# Reading a nanobody interface on a Vibrio winged helix protein

The target is a winged helix-turn-helix domain-containing protein from Vibrio, possibly just one domain of it.

Target sequence: MNLLEKAKSEQCNIAIADLTYNPMDKTLHSKQGEISLEPRNLALLEILLTNVGNPTSIEEFIESVWESQYISKNVVTNRISLLRNLFREHSEEADPSKIIITYPKRGYYIPESGVQLVAKTSDSNKAPQAVNKKVEKSKQRCAIFPGV

Starting nanobody (VHH): QVQLVESGGGSVQAGGSLRLSCAASGSTLSNYNLGWFRQAPGKEREGVAALLTVNDVAYYADSVKGRFTVSLDNAKNTVYLQMNSLKPEDTALYYCAALSLSSYYLGDVSAYDYWGQGTQVTVSA

Computed backbone of the complex, before any changes:
């Protein structure tokens, strides 16, 4: 089970540096709020989160994101640069190449050490649960440290 | 294998501050993710703070956010927990712990392989 599937099944968010990705609604957040995430950048991010610790090649990105359309490798490398710039703009991490690593001749990956499963934060529009409803979630492995 | 030794615990009145230290030997702390845990009498050990050493991002339990700060001094191979605005409910035995970089569960006690002996923090009203 990859990290993205693990987060969905456990109802956890994914922390990437000091940013938080919610895989259920596909939103990315900083402590300043939701970060606008263009659909192609979202697709790249989810592939990176699916393959944490393992490089994804440019050819694999083309097949997965552009559905095997003919595009140049520069389209992919430019998209990776845009995603790194998004982390630079919204994260206190000064070097986004520590977040998305280039593996020469193999592709790109997010390292296992750079992500964590975190609890969801409370939503201000969340309706209160019925007072008589039985709560069975006594232990959640990601519940201690919420994301943003 | 890394060995961890906590220090800096003690007694303090509510509103006071303490700084806990966790000195490591046998391995470099940057090879691990780092956690601070605490256990009050009659309660289970719980996560307090953690540090993702690859990018120095810190996480905190809601009960301590804004009051506690975790940091790493690589030169001294020591991780710190600065505790400000202490409350009686912060009274506990505090543990430093190290986690393999392949684990995603920074707050899960059962995921941590290396533990210090603990240092007592007592906060009086």
């Amino acid at each position: 089970m990859n990290l993205l599937e693990k987060a969905k099944s456990e109802q956890c968010n994914i922390a990437i540096a000091d940013l938080t990705y919610n895989p259920m609604d596909k939103t990315l957040h900083s402590k300043q709020g939701e970060i606008s995430l263009e659909p192609r950048n979202l697709a790249l991010l989810e592939i990176l989160l699916t393959n944490v610790g393992n490089p994804t090649s440019i050819e694999e990105f083309i097949e997965s994101v552009w559905e095997s359309q003919y595009i140049s490798k520069n389209v992919v490398t430019n998209r990776i640069s845009l995603l790194r710039n998004l982390f630079r703009e919204h994260s206190e991490e000064a070097d986004p190449s520590k977040i998305i690593i280039t593996y020469p001749k193999r592709g790109y990956y997010i390292p296992e050490s750079g992500v964590q499963l975190v609890a969801k934060t409370s939503d201000s529009n969340k309706a209160p649960q019925a007072v008589n409803k039985k709560v069975e979630k006594s232990k959640q492995r990601c519940a201690i440290f919420p994301g943003v | 294998q890394v060995q961890l030794v906590e220090s800096g615990g003690g007694s303090v009145q509510a509103g006071g501050s303490l700084r806990l230290s966790c000195a490591a030997s046998g391995s470099t702390l940057s090879n691990y993710n780092l956690g601070w845990f605490r256990q009050a009498p009659g309660k289970e050990r719980e996560g307090v703070a953690a540090l993702l050493t690859v990018n120095d991002v810190a996480y905190y339990a809601d009960s301590v956010k804004g009051r506690f700060t975790v940091s790493l001094d690589n030169a001294k191979n020591t991780v710190y927990l600065q505790m400000n605005s202490l409350k009686p409910e912060d009274t506990a035995l505090y543990y430093c712990a190290a986690l393999s970089l392949s684990s995603y569960y920074l707050g899960d006690v059962s995921a941590y392989d290396y533990w210090g002996q603990g240092t007592q923090v007592t906060v009086s009203a």

Every structure and effect on binding here comes from computation, not experiment. Numbering runs sequentially along each chain, with no antibody scheme.

The site centres on target E112 to V118, which runs from helix into strand. Binder CDR2 meets this stretch, the A17–D18 loop and F145. In CDR3, Y104 pairs backbones with target L117, Y105 hydrogen-bonds to target E10, and D108 forms a salt bridge with target R141.

Each trial mutates the binder and is compared with the baseline, the best design so far. Mutations come in pairs, so an outcome belongs to both.

## Two loops around target S113

Trial 1. With L101P and D108Y in CDR3, the binder's hold is predicted to tighten. Proline rests on target S113 as leucine did, and Y108 keeps the packing on target R141 without the salt bridge. Binder N33 gains a hydrogen bond to the S113 backbone and Y105 gains one to R141, which may compensate. Both mutations enter the baseline.

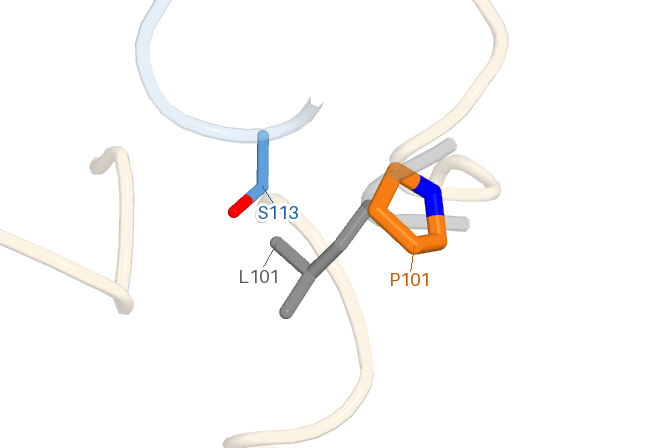
L101P beside target S113, with the old side chain gray, the new one orange and target residues blue. The close-ups each come from a single predicted structure, whose polar contacts are dashed; the discussion ignores those that don't recur across predictions.

Trial 2. For the L52N, P101L variant, predicted binding improves. In CDR2, leucine packed on target G114, whereas asparagine hydrogen-bonds to the S113 backbone as binder N33 loses that role. Exposed backbone plausibly suits a small amide. The restored L101 only grazes the target, while binder Y59 adds packing on target A15 and V118. This becomes the baseline.

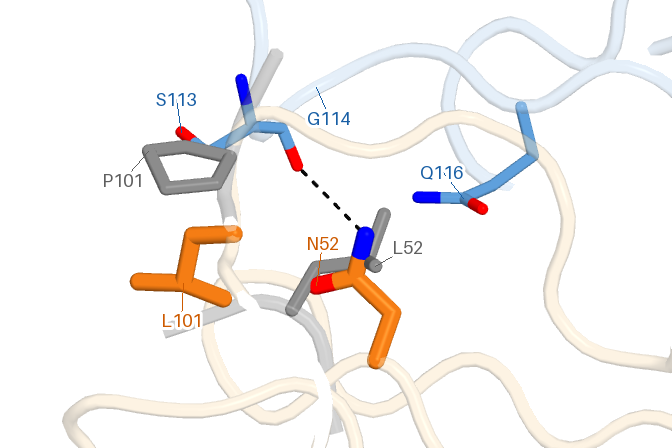
L52N and P101L with target S113, G114 and Q116.

Trial 3. N55Y with L101K: computed binding deteriorates sharply versus the baseline. N55, in CDR2, scarcely met the target; tyrosine reaches target A17, K98, I99 and G114 and hydrogen-bonds to the K98 backbone. K101 packs on target S113. However, binder Y59 loses target A15, Q116 and V118, so the new contacts may come at the expense of better ones.

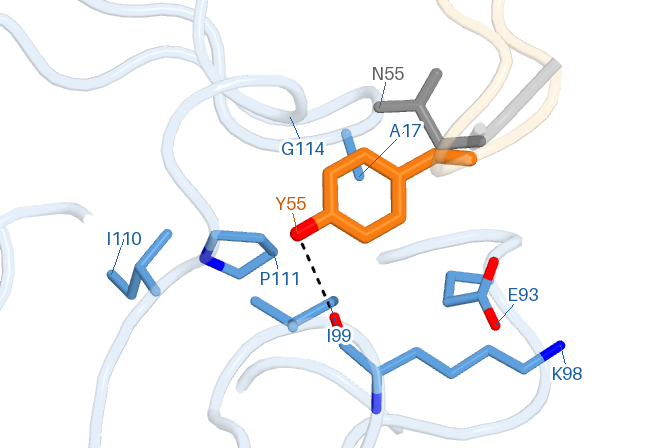
N55Y among target A17, K98, I99 and G114.

## The tyrosine contacts and their neighbours

Trial 4. Given S102R and Y105R in CDR3, the modelled hold loosens greatly. S102 only brushed target E112, but Y105 packed on target E10, L117 and R141 and hydrogen-bonded to E10 and R141. The variant has no reliable pose, so its contacts are unknown. Losing the ring and bringing positive charge near R141 are plausible costs.

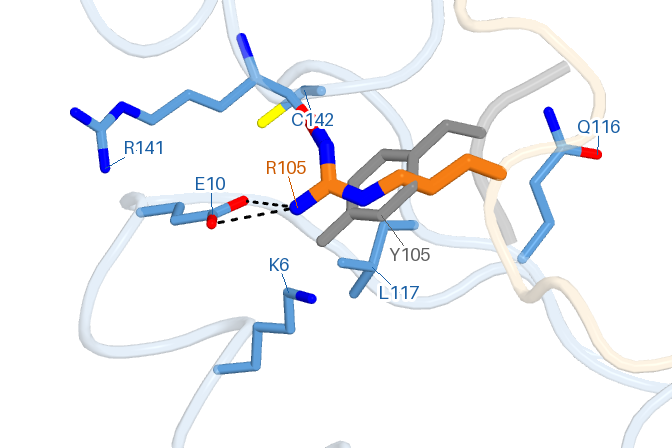
Y105R with target E10, L117 and R141.

Trial 5. For the N55H, Y59E variant, binding is expected to be much weaker. Both lie in CDR2, where N55 was marginal but Y59 covered target A15, Q116, V118 and F145. No dependable placement emerges. A carboxylate would probably be a poor substitute for a ring on this largely nonpolar patch.

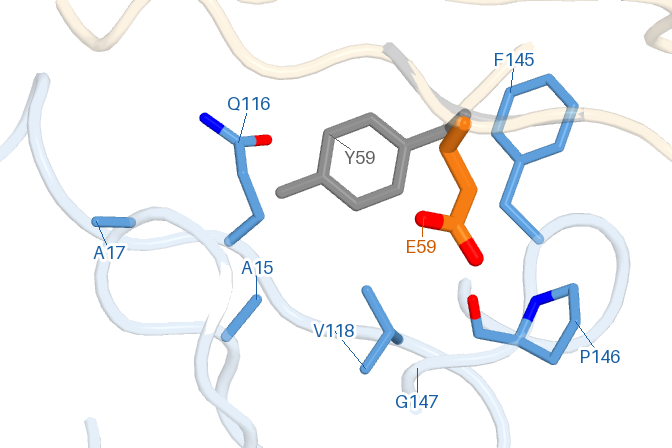
Y59E, laid onto the baseline's pose, with target A15, Q116, V118 and F145.

Trial 6. N52L with S103T: predicted binding falls far below the baseline. Leucine cannot make asparagine's side-chain hydrogen bond to the target S113 backbone, and threonine adds a branch where serine skimmed target Q116. The pose is too uncertain to show which matters.

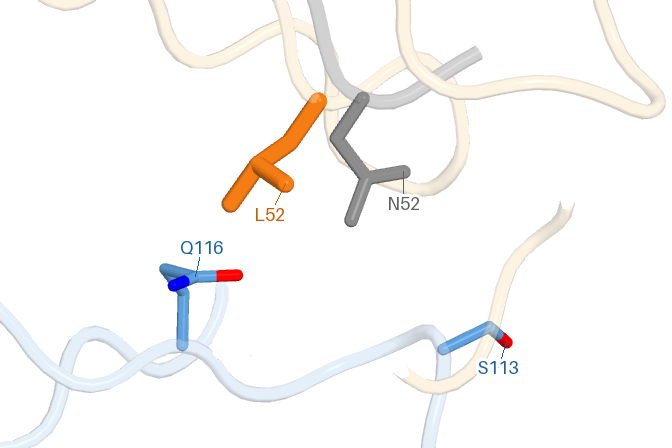
N52L beside target S113 and Q116.

Trial 7. With V57Y and Y105E present, the hold is predicted to loosen severely. The binder shifts: position 57 leaves target A17 and D18 for E112 and S113, and position 105 abandons target E10, L117 and R141 for a salt bridge with K6. Binder Y59, Y104 and Y108 also lose contacts. An attractive charge pair apparently does not repay the disrupted packing. The baseline remains that of trial 2.

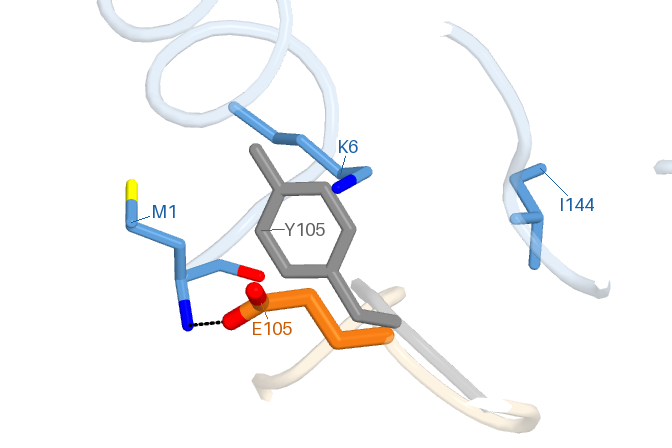
Y105E with target M1, K6 and I144, the old binder laid onto the new pose.

## CDR3 between target E112 and R141

Trial 8. For the V54A, Y108D variant, modelled binding improves. Alanine in CDR2 mostly withdraws from target S113, where valine packed. Aspartate restores the salt bridge with target R141; binder Y105 loses its hydrogen bond there, while Y104 gains packing on target V52. Both mutations are carried forward. Opposite changes at 108 have now accompanied predicted gains, a warning against crediting half of a pair.

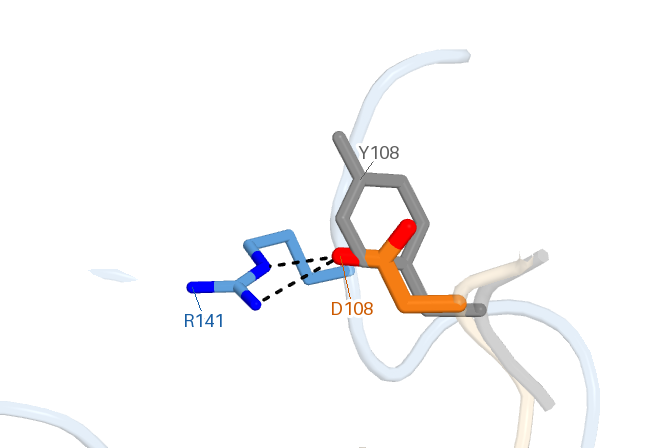
Y108D beside target R141.

Trial 9. L101M with S103I: computed binding drops steeply. Both positions hardly touch the target before or after, so their own contacts explain little. Elsewhere, binder S102, Y104 and D108 lose packing on target E112, V52 and R141 respectively. The substitutions may disturb how CDR3 sits.

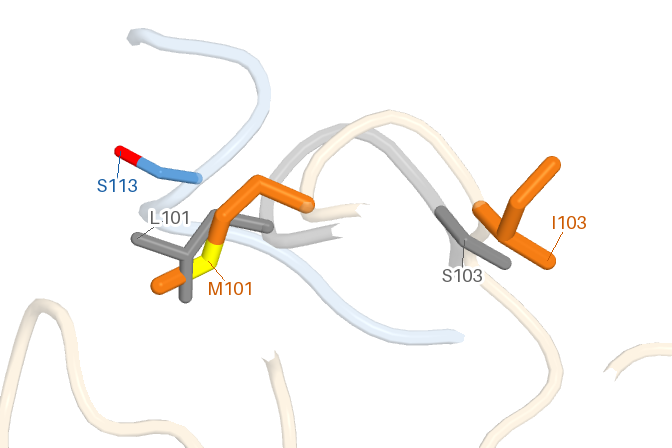
L101M and S103I, with target S113.

Trial 10. Given G107Y and D108E, the predicted hold becomes much looser. Tyrosine packs on target L117, C142, I144 and F145, an area glycine only skirted. Yet glutamate, despite carrying aspartate's charge, loses the salt bridge and nearly all contact with target R141. The longer acid may fit poorly, or the loop may need glycine's flexibility.

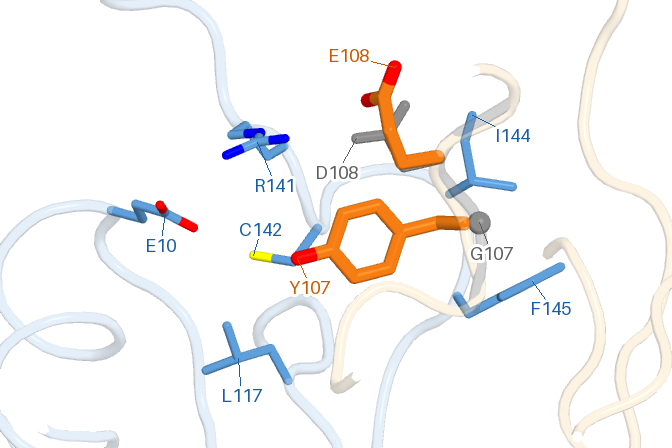
G107Y and D108E with target L117, R141, C142, I144 and F145.

Trial 11. For the S103Y, Y105Q variant, expected binding deteriorates greatly. A large ring replaces the serine near target Q116, while the ring packing on target E10, L117 and R141 disappears. No trustworthy pose results. Glutamine can hydrogen-bond, but presumably cannot supply tyrosine's broad, flat surface.

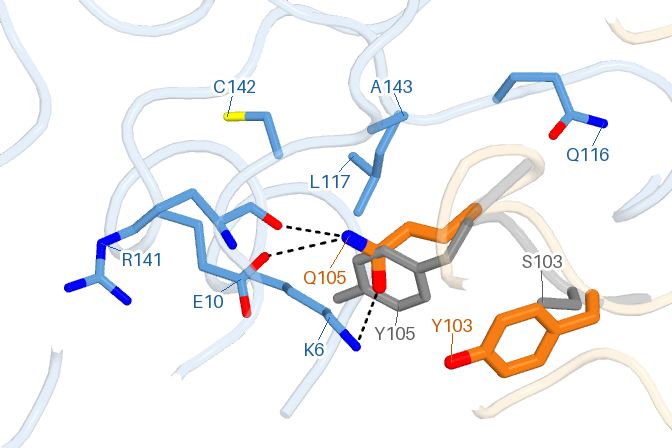
S103Y and Y105Q with target E10, Q116, L117 and R141.

Trial 12. N52L with L101P: predicted binding is far poorer than the baseline's. Leucine gives up the hydrogen bond to target S113 and makes only glancing contacts. Proline packs on target E112 and S113, but binder Y59 loses target A15 and V118. This reverses the mutations of trial 2 in a new background, and again the model prefers N52 with L101.

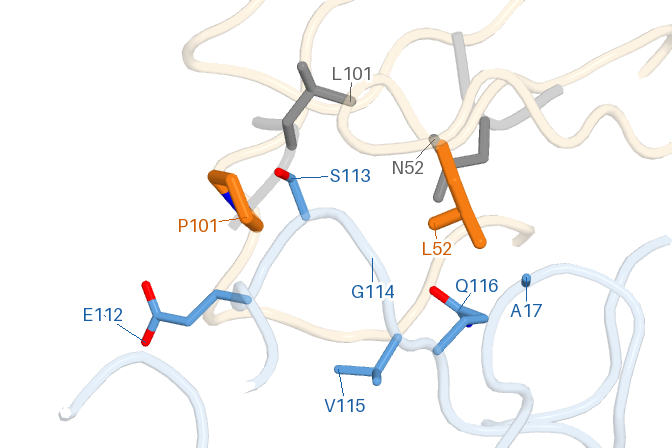
N52L and L101P with target A17 and E112 through Q116.

Trial 13. With L101Q and Y104F, the modelled hold weakens drastically. Q101 keeps no consistent contact. F104 retains the backbone bond to target L117 and packing on L3, E112, V115 and L117, but loses target V52. Binder S102 and D108 also lose packing. The hydroxyl may help seat the ring, though glutamine could equally be responsible.

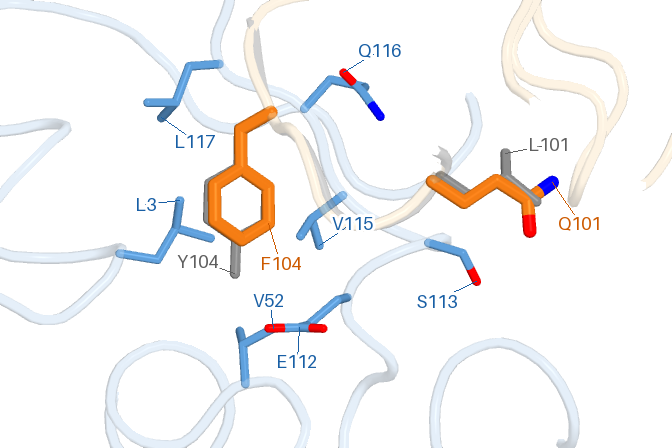
Y104F and L101Q with target L3, V52, E112, V115 and L117.

Trial 14. For the Y105K, G107S variant, predicted binding declines heavily. Lysine could in principle pair with target E10, but it removes the ring lying on target L117 and R141. Serine adds a side chain near target I144 and F145. Without a credible pose, missing packing and crowding remain guesses.

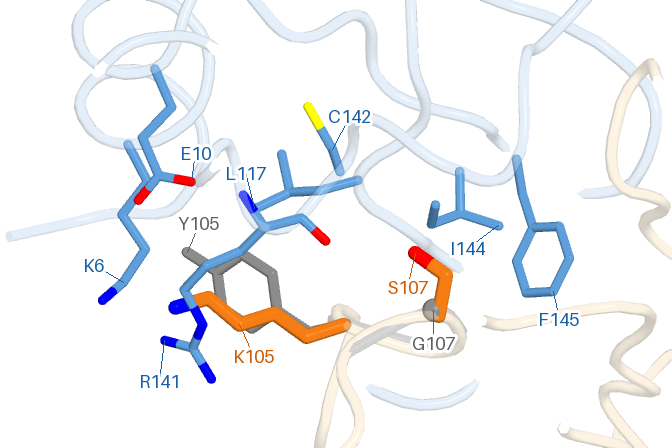
Y105K and G107S, laid onto the baseline's pose, with target E10, L117, R141, I144 and F145.

## The surface around target F145 and A17

Trial 15. A50Y with Y59T: computed binding deteriorates greatly. Both CDR2 residues packed on target F145, and Y59 also covered target A15, Q116 and V118. The model cannot place the variant with confidence, suggesting that a ring at 50 does not stand in for one at 59.

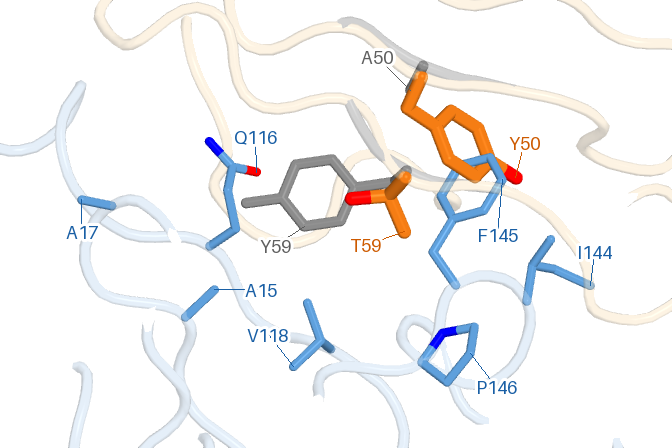
A50Y and Y59T, laid onto the baseline's pose, with target A15, Q116, V118 and F145.

Trial 16. Given N55P and L106K, the hold is expected to loosen dramatically. Proline constrains CDR2 near target A17, while lysine puts a charge where CDR3's leucine packed on target Q116 and F145. Either could be disruptive, and no well-defined pose is available to distinguish them.

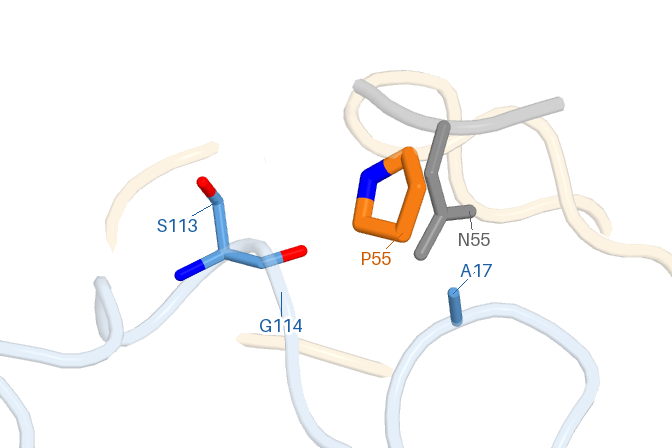
N55P, laid onto the baseline's pose, with target A17, S113 and G114.

Trial 17. For the A50F, V57A variant, modelled binding is much worse. Position 50 trades target F145 for I144, and the smaller A57 keeps target A17 but loses D18. Binder L106 also loses F145, which now meets binder D62. The added bulk seems to rearrange a hydrophobic cluster that alanine accommodated.

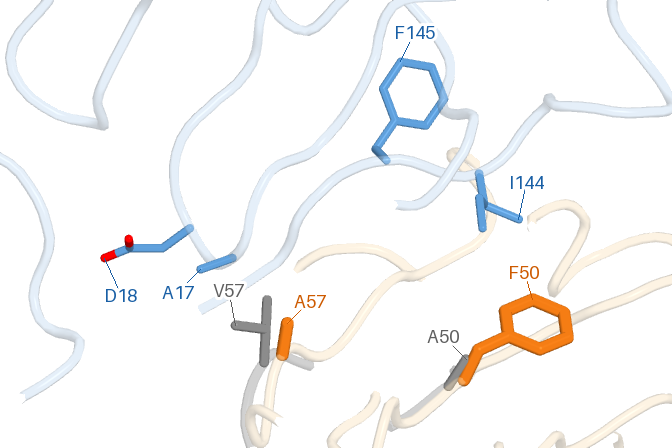
A50F and V57A with target A17, D18, I144 and F145.

Trial 18. A50M with L101Q: predicted binding falls well short of the baseline. Methionine still packs on target F145, and glutamine, like leucine, only brushes target E112 and S113. Binder L106 gains a backbone hydrogen bond to target Q116, while S102 loses target E112. These modest changes do not explain so large a decline.

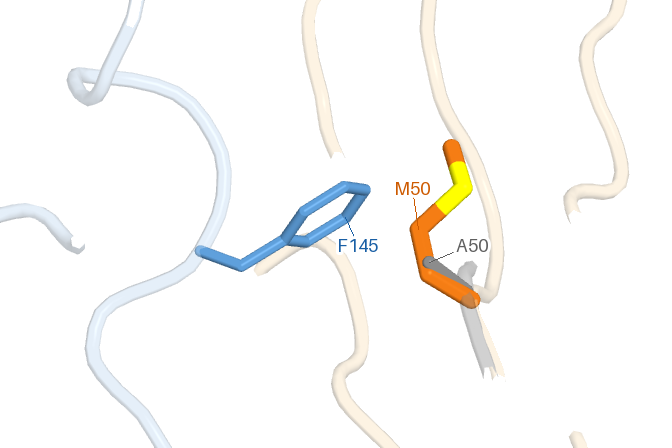
A50M beside target F145.

## The whole interface

The best design comes from trial 8. It differs from the start only by L52N and V54A, since positions 101 and 108 have returned to their original residues. Its modelled interface is confident, and its predicted binding is far better than the start's.

Final sequence: QVQLVESGGGSVQAGGSLRLSCAASGSTLSNYNLGWFRQAPGKEREGVAALNTANDVAYYADSVKGRFTVSLDNAKNTVYLQMNSLKPEDTALYYCAALSLSSYYLGDVSAYDYWGQGTQVTVSA

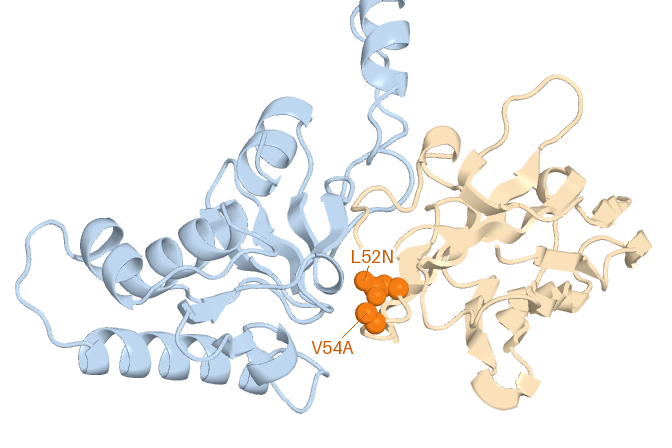
The final complex, target pale blue and binder pale orange, with the L52N and V54A side chains as orange spheres.

The predictions favor an interface carried by three binder tyrosines. Y104 packs among target L3, V52, E112, V115 and L117 and pairs with the L117 backbone. Y105 lies on target L117 and R141 and hydrogen-bonds to E10. Y59 covers target A15, Q116, V118 and F145.

Around them, the models favor a small polar N52 for the target S113 backbone, alanine at 54 alongside it, and compact V57 against target A17 and D18. Target F145 suits small A50 and hydrophobic L106. Target R141 pairs with D108 in the best design, though tyrosine is also accommodated there.

Since no trial isolates a mutation, the cautions are inferences. The predictions discourage replacing the tyrosines, enlarging binder positions 50, 103 or 107, and putting charge at 59, 105 or 106. Lightly engaged positions such as 55 and 101 are not necessarily free to vary, and added contact is no bargain when it displaces existing packing.